Side-chain swaps in a minibinder against a FabA-like domain protein

The target is a FabA-like domain protein from Lactobacillus.

Target sequence: MNIKLFVNQNKAVDQVTINAAEIKQLTGNQSPLSLLDQVLEIDPGKSLVGLKNVSANESYFAGHFPGNPVMPGVLIIQTGIEAVQVLNGAKWHGKLSEIKKARFRKMVKPGDQLEIKISKKDSEIYEAKAMLNDDVACSVELLFS

Starting binder sequence: NNAQVDQLIQILKILIKDLAERIEDDDGDEEDIYQFLIFLYMDFVNLSPLFSDEDVEEIFEFFEKIFSEYFDDDEIEEFLEFFYEFFRQ

Co-folded model of the target and the binder:
């Protein structure tokens, strides 16, 4: 049992992991573009820590560069957008309008595990970071209208 | 299905817009801009099978504009020729 999950049992809604099927239900996204695999921590309306396992068998690696598989940054950002949708719930209808200060620092490859960290800065502004271990692989500010 | 493809196209266009604004404002170091271009190029190549010919042409023209802002004619021609080979195959 995860110690953090145990400590959070006293919240109004118990802190539990949210699995891929639940995420798909909340976001309405379909395979193969439902990318966020799990929510590890959520503070409703404030922040979220999620997980993306980058599998060698994912469809976007079978394209033009089978010998040079890199997860597209656009899909890393899509994973962050899904995390924002989960953070805000199924009735939230925000649309991505802008991206600010996008930085891509590390290539993400099959076998990697991304930790997706979302922090709400403002009613419309979210900071998103994709972590490879302790390193920031991608960071952006996402703006929704 | 079409809505998901449109979402990916929108993200790519928004990223290209952010890059163009950083170049226009002379905001950011050149290595970060170059790295951003490399990642966007690889994204475009990997995702282009999902896009219409019209979207591909639009995105390519935008890359060409960015390159003319940052690179000399020889560098632009070399990179664009390499990029065309990936797109045409």
């Amino acid at each position: 049992m995860n110690i953090k999950l145990f400590v959070n049992q006293n919240k109004a809604v118990d802190q539990v992991t949210i699995n891929a099927a639940e995420i798909k239900q909340l976001t309405g996204n379909q395979s193969p573009l439902s990318l966020l695999d799990q929510v590890l921590e959520i503070d409703p309306g404030k922040s979220l820590v999620g997980l993306k396992n980058v599998s060698a068998n994912e469809s976007y690696f079978a394209g033009h560069f089978p010998g040079n598989p890199v997860m597209p940054g656009v899909l890393i950002i899509q994973t962050g957008i899904e995390a924002v949708q989960v953070l805000n719930g199924a009735k939230w209808h925000g649309k991505l309008s802008e991206i600010k200060k996008a930085r891509f620092r590390k290539m993400v490859k099959p076998g990697d595990q991304l930790e997706i960290k979302i922090s709400k800065k403002d009613s419309e502004i979210y900071e998103a970071k994709a972590m490879l271990n302790d390193d920031v692989a991608c960071s952006v500010e996402l703006l929704f209208s | 299905n079409n809505a998901q493809v449109d979402q990916l196209i929108q993200i790519l266009k928004i990223l290209i817009k952010d890059l163009a604004e950083r170049i226009e404002d002379d905001d950011g170091d050149e290595e970060d801009i170059y790295q951003f271009l490399i990642f966007l190029y690889m994204d475009f190549v990997n995702l282009s099978p999902l896009f219409s010919d019209e979207d591909v042409e639009e995105i390519f023209e935008f890359f060409e504009k960015i390159f003319s802002e940052y690179f000399d004619d020889d560098e632009i021609e070399e990179f664009l020729e390499f990029f065309y080979e990936f797109f045409r195959q």

All structures and effects on binding described here are computed predictions, not measurements.

The first trial applies p.Leu15Met/p.Asp18Arg to the starting binder, which serves as the parent sequence until a variant outscores it. Both positions lie in helix 1, where Leu15 rests against the target's Ile99 and Phe104, and Asp18 lies along its Lys100 and hydrogen bonds to its Ala102 backbone. The variant scores below the parent sequence and is dropped. Met15 trades target Ile99 for Val74, while Arg18 touches Ile99 but loses the hydrogen bond. A positive charge may be unwelcome beside the target's lysines, though either swap could be responsible.

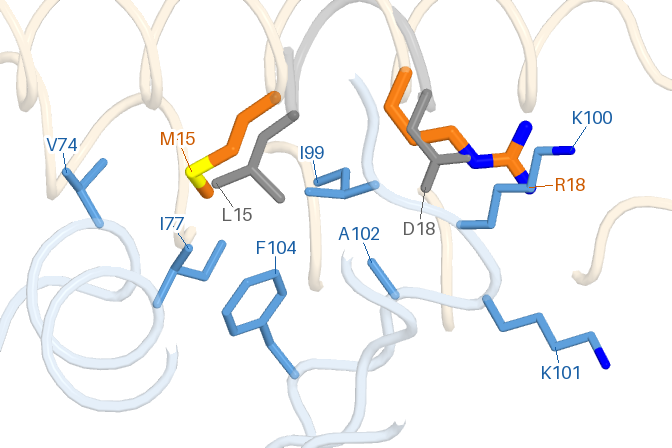
The swaps p.Leu15Met/p.Asp18Arg near target Val74, Ile99, Lys100, Ala102 and Phe104, with old side chains gray, new ones orange and target residues blue. Throughout, dashed lines are the polar contacts of just the one model drawn; the text goes by what most predictions agree on, which may be fewer bonds.

Trial 2 is p.Gln7Ser/p.Asp43Thr/p.Leu47Val. Binder Gln7 only grazes target Gln78 and Ile81. In helix 2, Asp43 sits against target Pro72, Gly73 and Val74, hydrogen bonding to the backbone of the latter two, and Leu47 covers Pro72 and Val74. This combination scores far below the parent sequence. The binder cannot be placed reliably, so there are no new contacts to read. Gly73 and Val74 begin a target helix, where exposed backbone NH groups suit a carboxylate, and threonine may be a poor substitute.

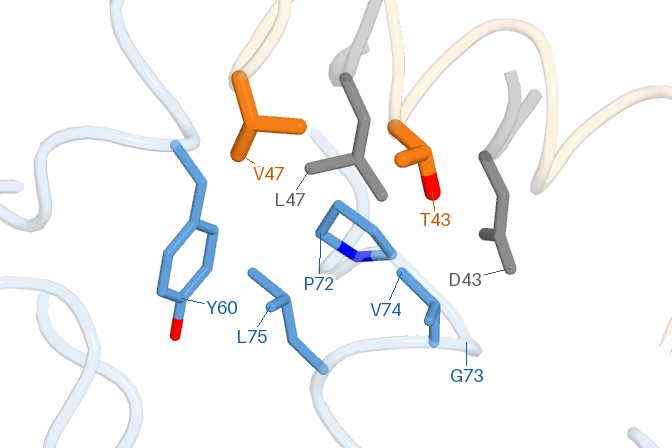
The swaps p.Asp43Thr/p.Leu47Val beside target Pro72, Gly73, Val74 and Leu75.

In trial 3, p.Ile14Phe/p.Asp43Asn changes that aspartate along with binder Ile14, which lies across the target strand at Leu96, Glu98 and Ile99. The result is about level with the parent sequence, which stays. Phe14 additionally reaches target Ser97. Asn43 keeps the hydrogen bond to Val74 but loses the one to Gly73. Asparagine may partly stand in for aspartate, or a gain at position 14 may mask a loss at 43.

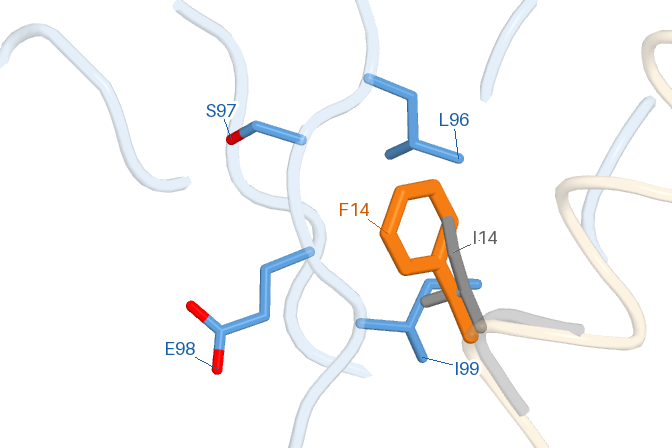
The swap p.Ile14Phe against target Leu96, Ser97, Glu98 and Ile99.

Trial 4 combines p.Arg22Phe/p.Asp43Gly/p.Phe86Ile. Besides Asp43, it replaces binder Arg22, which hydrogen bonds to the target's Ala102 backbone, and Phe86 in helix 4, which has no consistent target partner. It falls far below the parent sequence. Phe22 leans on target Arg103, Ile86 stays clear of the target, and Gly43 merely brushes Pro72. Glycine offers the target backbone no side-chain acceptor and tends to weaken helices, making it the likeliest cause.

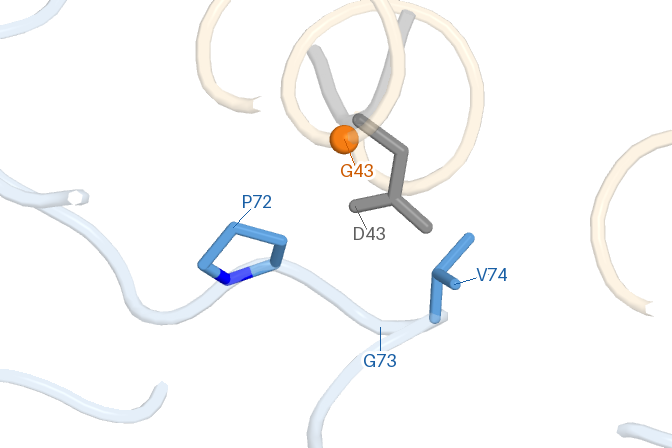
The swap p.Asp43Gly beside target Pro72, Gly73 and Val74.

Trial 5, p.Gln10Lys/p.Asp43Tyr, alters two binder residues that hydrogen bond to target backbone, Gln10 at Leu96 and Asp43 at Gly73 and Val74. The pair scores far below the parent sequence, and no dependable binding arrangement emerges. Tyrosine is plausibly too bulky for the aspartate's niche, although Lys10 may contribute.

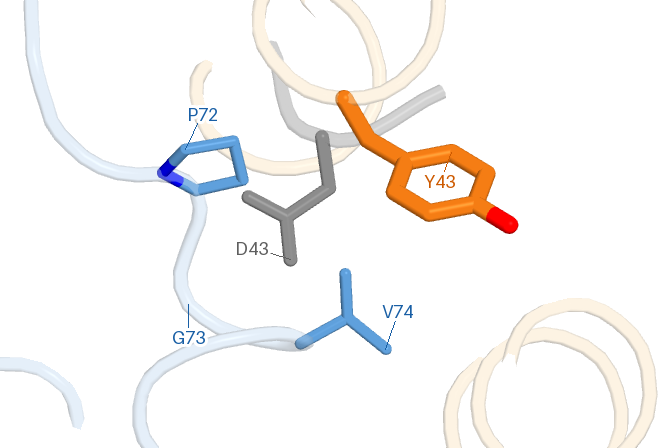
The swap p.Asp43Tyr with target Pro72, Gly73 and Val74.

Trial 6 makes p.Ile14Leu/p.Asp18Gln. Binder Ile14 contacts target Leu96, Glu98 and Ile99, and Asp18 contacts Lys100 and the Ala102 backbone. This variant scores above the parent sequence and takes its place, so both swaps carry forward. Leu14 adds target Ser97 to its contacts, and Gln18 hydrogen bonds to the backbone of both Lys101 and Ala102. Leucine is comfortable in a helix, and glutamine's longer amide can both donate and accept hydrogen bonds, which may suit an exposed stretch of backbone. The credit cannot be divided between them.

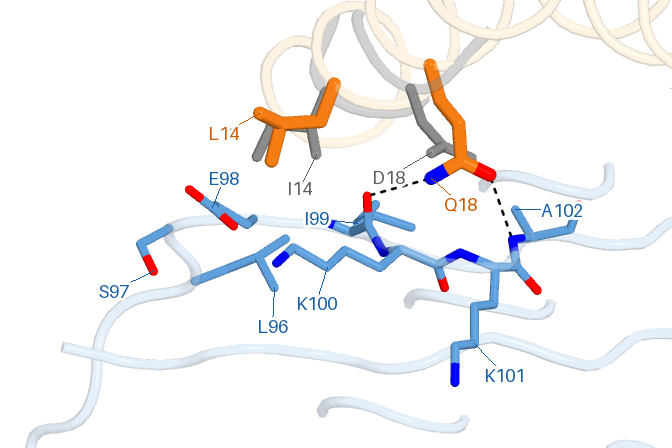
The swaps p.Ile14Leu/p.Asp18Gln along target Leu96 through Ala102.

Trial 7 is p.Leu15Val/p.Asp43Glu. Binder Leu15 now touches target Ile77, Ile99 and Phe104, while Asp43 holds its usual place at Gly73 and Val74. The outcome is below the new parent sequence. Val15 no longer reaches Ile77. Glu43 preserves the backbone hydrogen bonds but fits less closely against Val74, and binder Gln10 and Gln18 lose their bonds to target Leu96 and Lys101. The shorter valine or the longer acid may seat the helices less well.

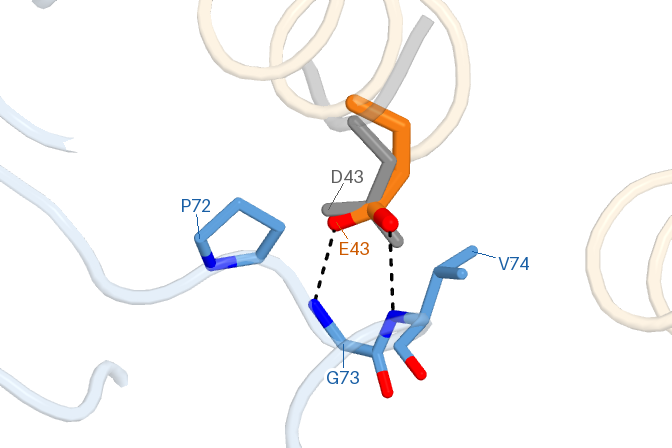
The swap p.Asp43Glu next to target Pro72, Gly73 and Val74.

In trial 8 the swaps are p.Arg22Asp/p.Gln35Trp/p.Asn46Val. Binder Arg22 bonds to the target's Ala102 backbone, and in helix 2, Gln35 skims target Phe104 and Arg105 while Asn46 touches Phe65. Scoring above the parent sequence, this variant becomes the new one, with all three swaps retained. Asp22 only grazes target Arg103 and Trp35 finds no lasting partner, but Val46 nestles among Tyr60, His64, Phe65 and Pro72. The neighboring binder Val45 also gains a backbone hydrogen bond to His64. A nonpolar side chain in this ring-lined pocket is the likeliest explanation, though it is not tested alone.

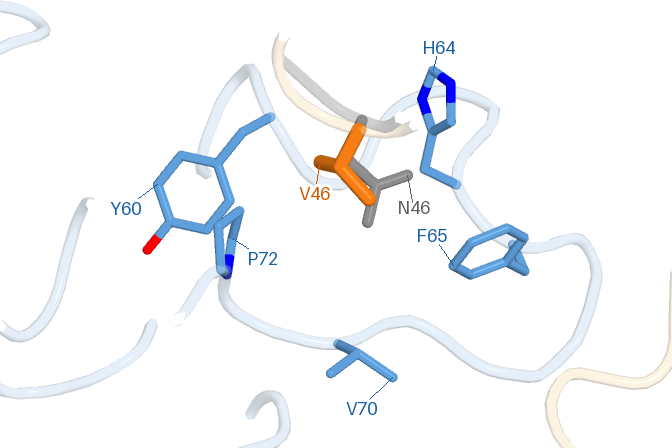
The swap p.Asn46Val among target Tyr60, His64, Phe65, Val70 and Pro72.

Trial 9 brings p.Ile11Thr/p.Leu50Phe/p.Ser68Asp. Binder Ile11, in helix 1, meets the target helix at Val74, Ile77, Gln78 and Ile81, whereas Leu50 and Ser68 do not regularly touch the target. The design ends up below the parent sequence. Thr11 keeps only Val74 and Ile77, and the other new residues remain off the interface. A smaller, more polar side chain probably covers this largely hydrophobic patch less well.

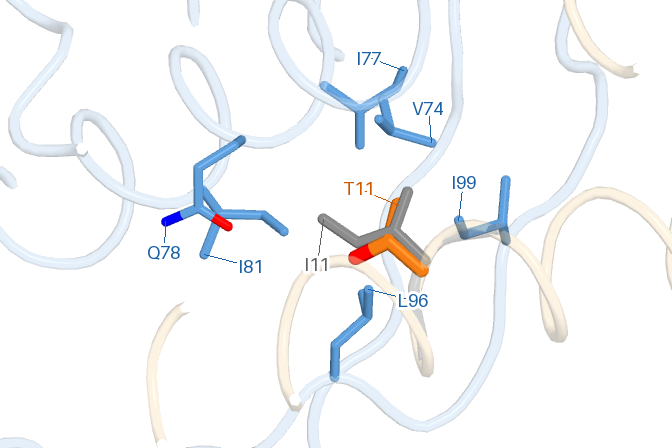
The swap p.Ile11Thr facing target Val74, Ile77, Gln78 and Ile81.

Trial 10, p.Gln10His/p.Asp43Asn/p.Val46Gly, changes the binder's partners for the target's Leu96 backbone, its Gly73 and Val74 backbone, and its Tyr60 pocket, respectively. It scores far below the parent sequence. His10 and Asn43 both preserve their predecessors' hydrogen bonds, but Gly46 makes only faint contact with target Tyr60, Phe61 and Pro72. Emptying the pocket is the most visible loss, and the missing charge at 43 may add to it.

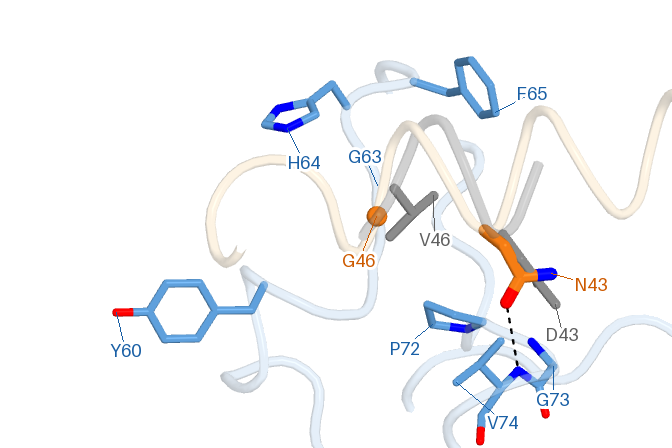
The swaps p.Asp43Asn/p.Val46Gly near target Tyr60, His64, Phe65, Pro72, Gly73 and Val74.

Trial 11 is p.Asp43Asn/p.Pro49Val/p.Phe67Thr. Binder Asp43 bonds to target Gly73 and Val74, Pro49 lightly touches His64, and Phe67 in helix 3 is away from the interface. The variant lands far below the parent sequence. Asn43 loses the Gly73 bond, neither Val49 nor Thr67 engages the target, and binder Phe36 slips off target Ala102 and Phe104. Since Asn43 appeared in trial 3 without a net penalty, the other swaps deserve suspicion too. Removing Phe67 might loosen the binder's own core.

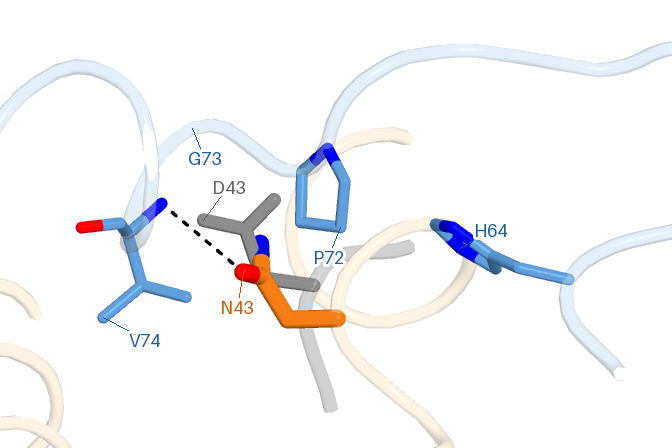
The swap p.Asp43Asn with target His64, Pro72, Gly73 and Val74.

For trial 12, p.Ile11Thr/p.Met42Gly replaces binder Ile11 on the target helix and Met42, which extends from helix 2 over target Phe65, Val70 and Pro72. Together they score far below the parent sequence. Thr11 again gives up Gln78 and Ile81, though it reaches target Leu96, and Gly42 only skims His64 and Phe65. The drop exceeds that of trial 9, which also carried Thr11, suggesting a cost from losing methionine's bulk or putting glycine in the helix.

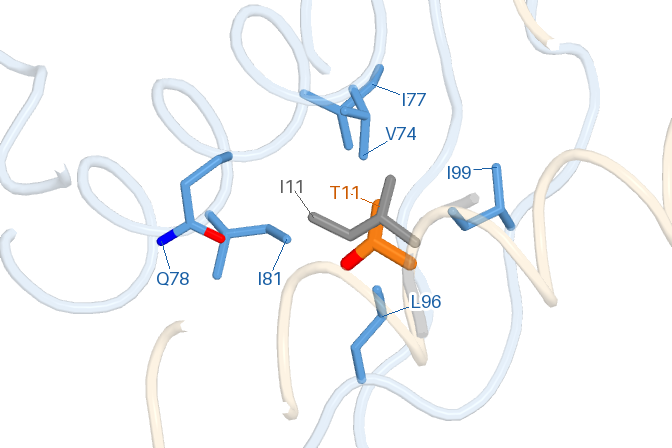
The swap p.Ile11Thr near target Val74, Ile77, Gln78, Ile81 and Leu96.

Trial 13 tests p.Met42Val/p.Pro49Glu/p.Arg88Lys. Binder Met42 spans target Phe65, Val70 and Pro72, while Pro49 grazes His64 and the loop residue Arg88 grazes Pro66 and Asn68. This set scores below the parent sequence. Val42 holds Phe65 and Val70 but misses Pro72, and binder Val46 loses Phe65. Glu49 remains marginal and Lys88 has no regular partner. As with glycine, a shorter side chain at 42 seems to leave this surface incompletely covered.

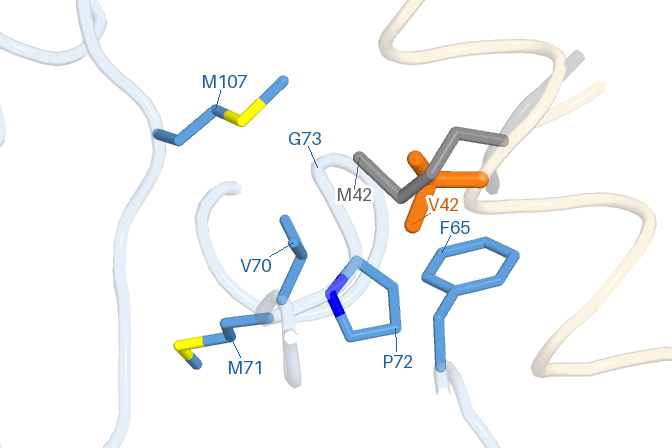
The swap p.Met42Val beside target Phe65, Val70 and Pro72.

In trial 14, p.Gln10His/p.Leu12Phe alters helix 1, where Gln10 bonds to the target's Leu96 backbone and Leu12 touches its Val74. The score comes in below that of the parent sequence. His10 keeps the bond and Phe12 keeps the contact, so the swapped residues' own contacts do not explain the result. Elsewhere, binder Gln7 and Gln18 lose hydrogen bonds to target Gln78 and Lys101, perhaps because the rings nudge the helix.

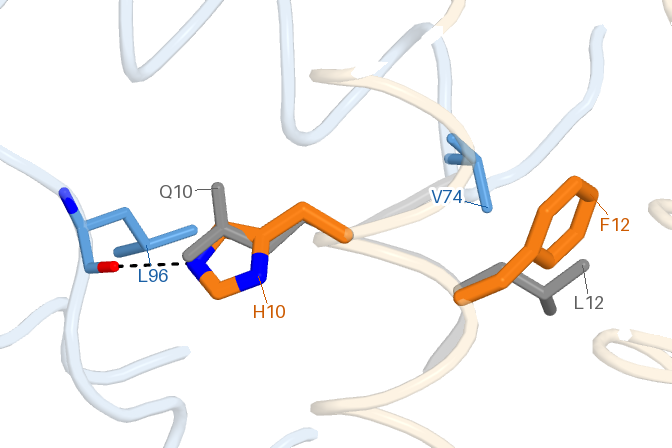
The swaps p.Gln10His/p.Leu12Phe with target Val74 and Leu96.

Trial 15 introduces p.Gln4Asn/p.Ile11Val/p.Asp43Val. Binder Gln4 touches target Asn29 and Leu33 and hydrogen bonds to the Gln30 and Leu33 backbone, while Ile11 lies on the target helix and Asp43 caps its start. The design scores far below the parent sequence, and the binder shifts on the target. Asn4 loses the hydrogen bonds, Val11 loses Gln78 and Ile81, and Val43 disengages. With several anchors weakened, none can be singled out, but valine shrinks the footprint at 11 much as threonine does.

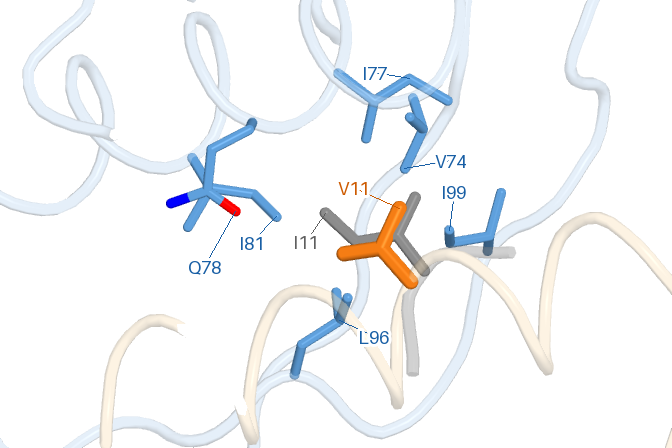
The swap p.Ile11Val facing target Val74, Ile77, Gln78 and Ile81.

Trial 16 is p.Asp43Leu/p.Val45Thr/p.Phe86Asp. Along with Asp43, it changes binder Val45, which touches target Phe65 and bonds through its backbone to His64, and Phe86, which now rests on target Met107. The result lies far below the parent sequence. Leu43 only brushes Val74, Thr45 keeps Phe65 but loses the His64 bond, and Asp86 leaves Met107. Leucine resembles aspartate in shape but its side chain cannot accept hydrogen bonds, a probable cost alongside the lost aromatic contact.

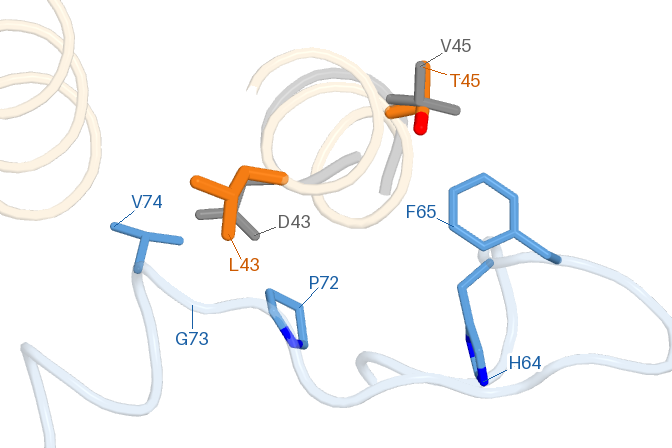
The swaps p.Asp43Leu/p.Val45Thr near target His64, Phe65, Pro72, Gly73 and Val74.

Trial 17 makes p.Gln18Lys/p.Asp43Asn/p.Val46Thr. Binder Gln18 lies along target Lys100 and bonds to the Lys101 backbone, Asp43 bonds to Gly73 and Val74, and Val46 fills the Tyr60 pocket. These swaps score far below the parent sequence. Lys18 loses its hydrogen bond, Asn43 keeps its bonds, and Thr46 retains target Tyr60 and Pro72 but not His64 or Phe65. Lysine may be repelled by the target's lysines, as suspected for Arg18, and threonine's hydroxyl may suit the pocket less than valine's methyl.

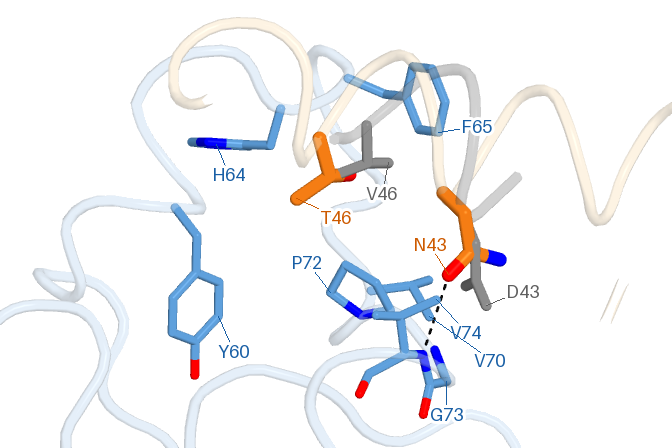
The swaps p.Asp43Asn/p.Val46Thr among target Tyr60, His64, Phe65, Pro72, Gly73 and Val74.

The best design overall comes from trial 8 and carries p.Ile14Leu/p.Asp18Gln/p.Arg22Asp/p.Gln35Trp/p.Asn46Val. It scores above the starting binder, and its interface is predicted with confidence.

Final binder sequence: NNAQVDQLIQILKLLIKQLAEDIEDDDGDEEDIYWFLIFLYMDFVVLSPLFSDEDVEEIFEFFEKIFSEYFDDDEIEEFLEFFYEFFRQ

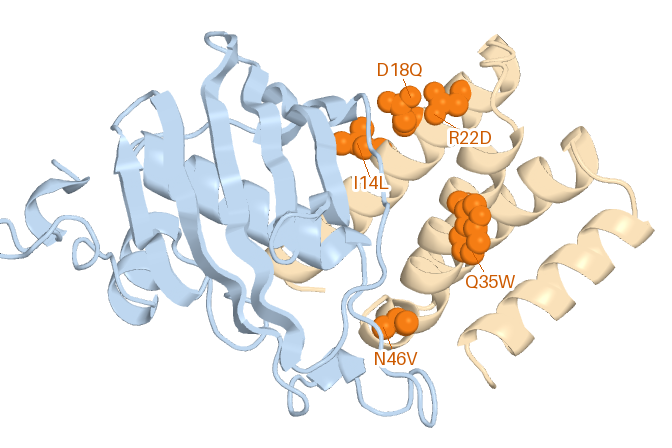
The whole final complex, with the target pale blue, the binder pale orange and side chains that differ from the start shown as orange spheres.

Every trial changes several residues, so the preferences at individual positions are inferences. In binder helix 1, the predictions favor isoleucine at 11 against the target helix, leucines at 14 and 15 near target Ile99, and glutamines at 4, 10 and 18 to hydrogen bond with target backbone. They disfavor smaller side chains at 11 and a positive charge at 18.

In helix 2, they favor aspartate at 43 against the target's Gly73 and Val74 backbone, a long nonpolar side chain at 42, and valine at 46 in the pocket of target Tyr60, His64, Phe65 and Pro72. Binder Phe36 and Phe39 cover target Phe104, and Phe83, Phe86 and Phe87 extend the interface over Phe65 and Met107, though these are little tested. Asparagine at 43 holds level in only one combination, and every other replacement there accompanies a decline. The predictions argue against nonpolar or bulky residues at 43, glycine at 42, 43 or 46, and polar side chains at 11 or 46.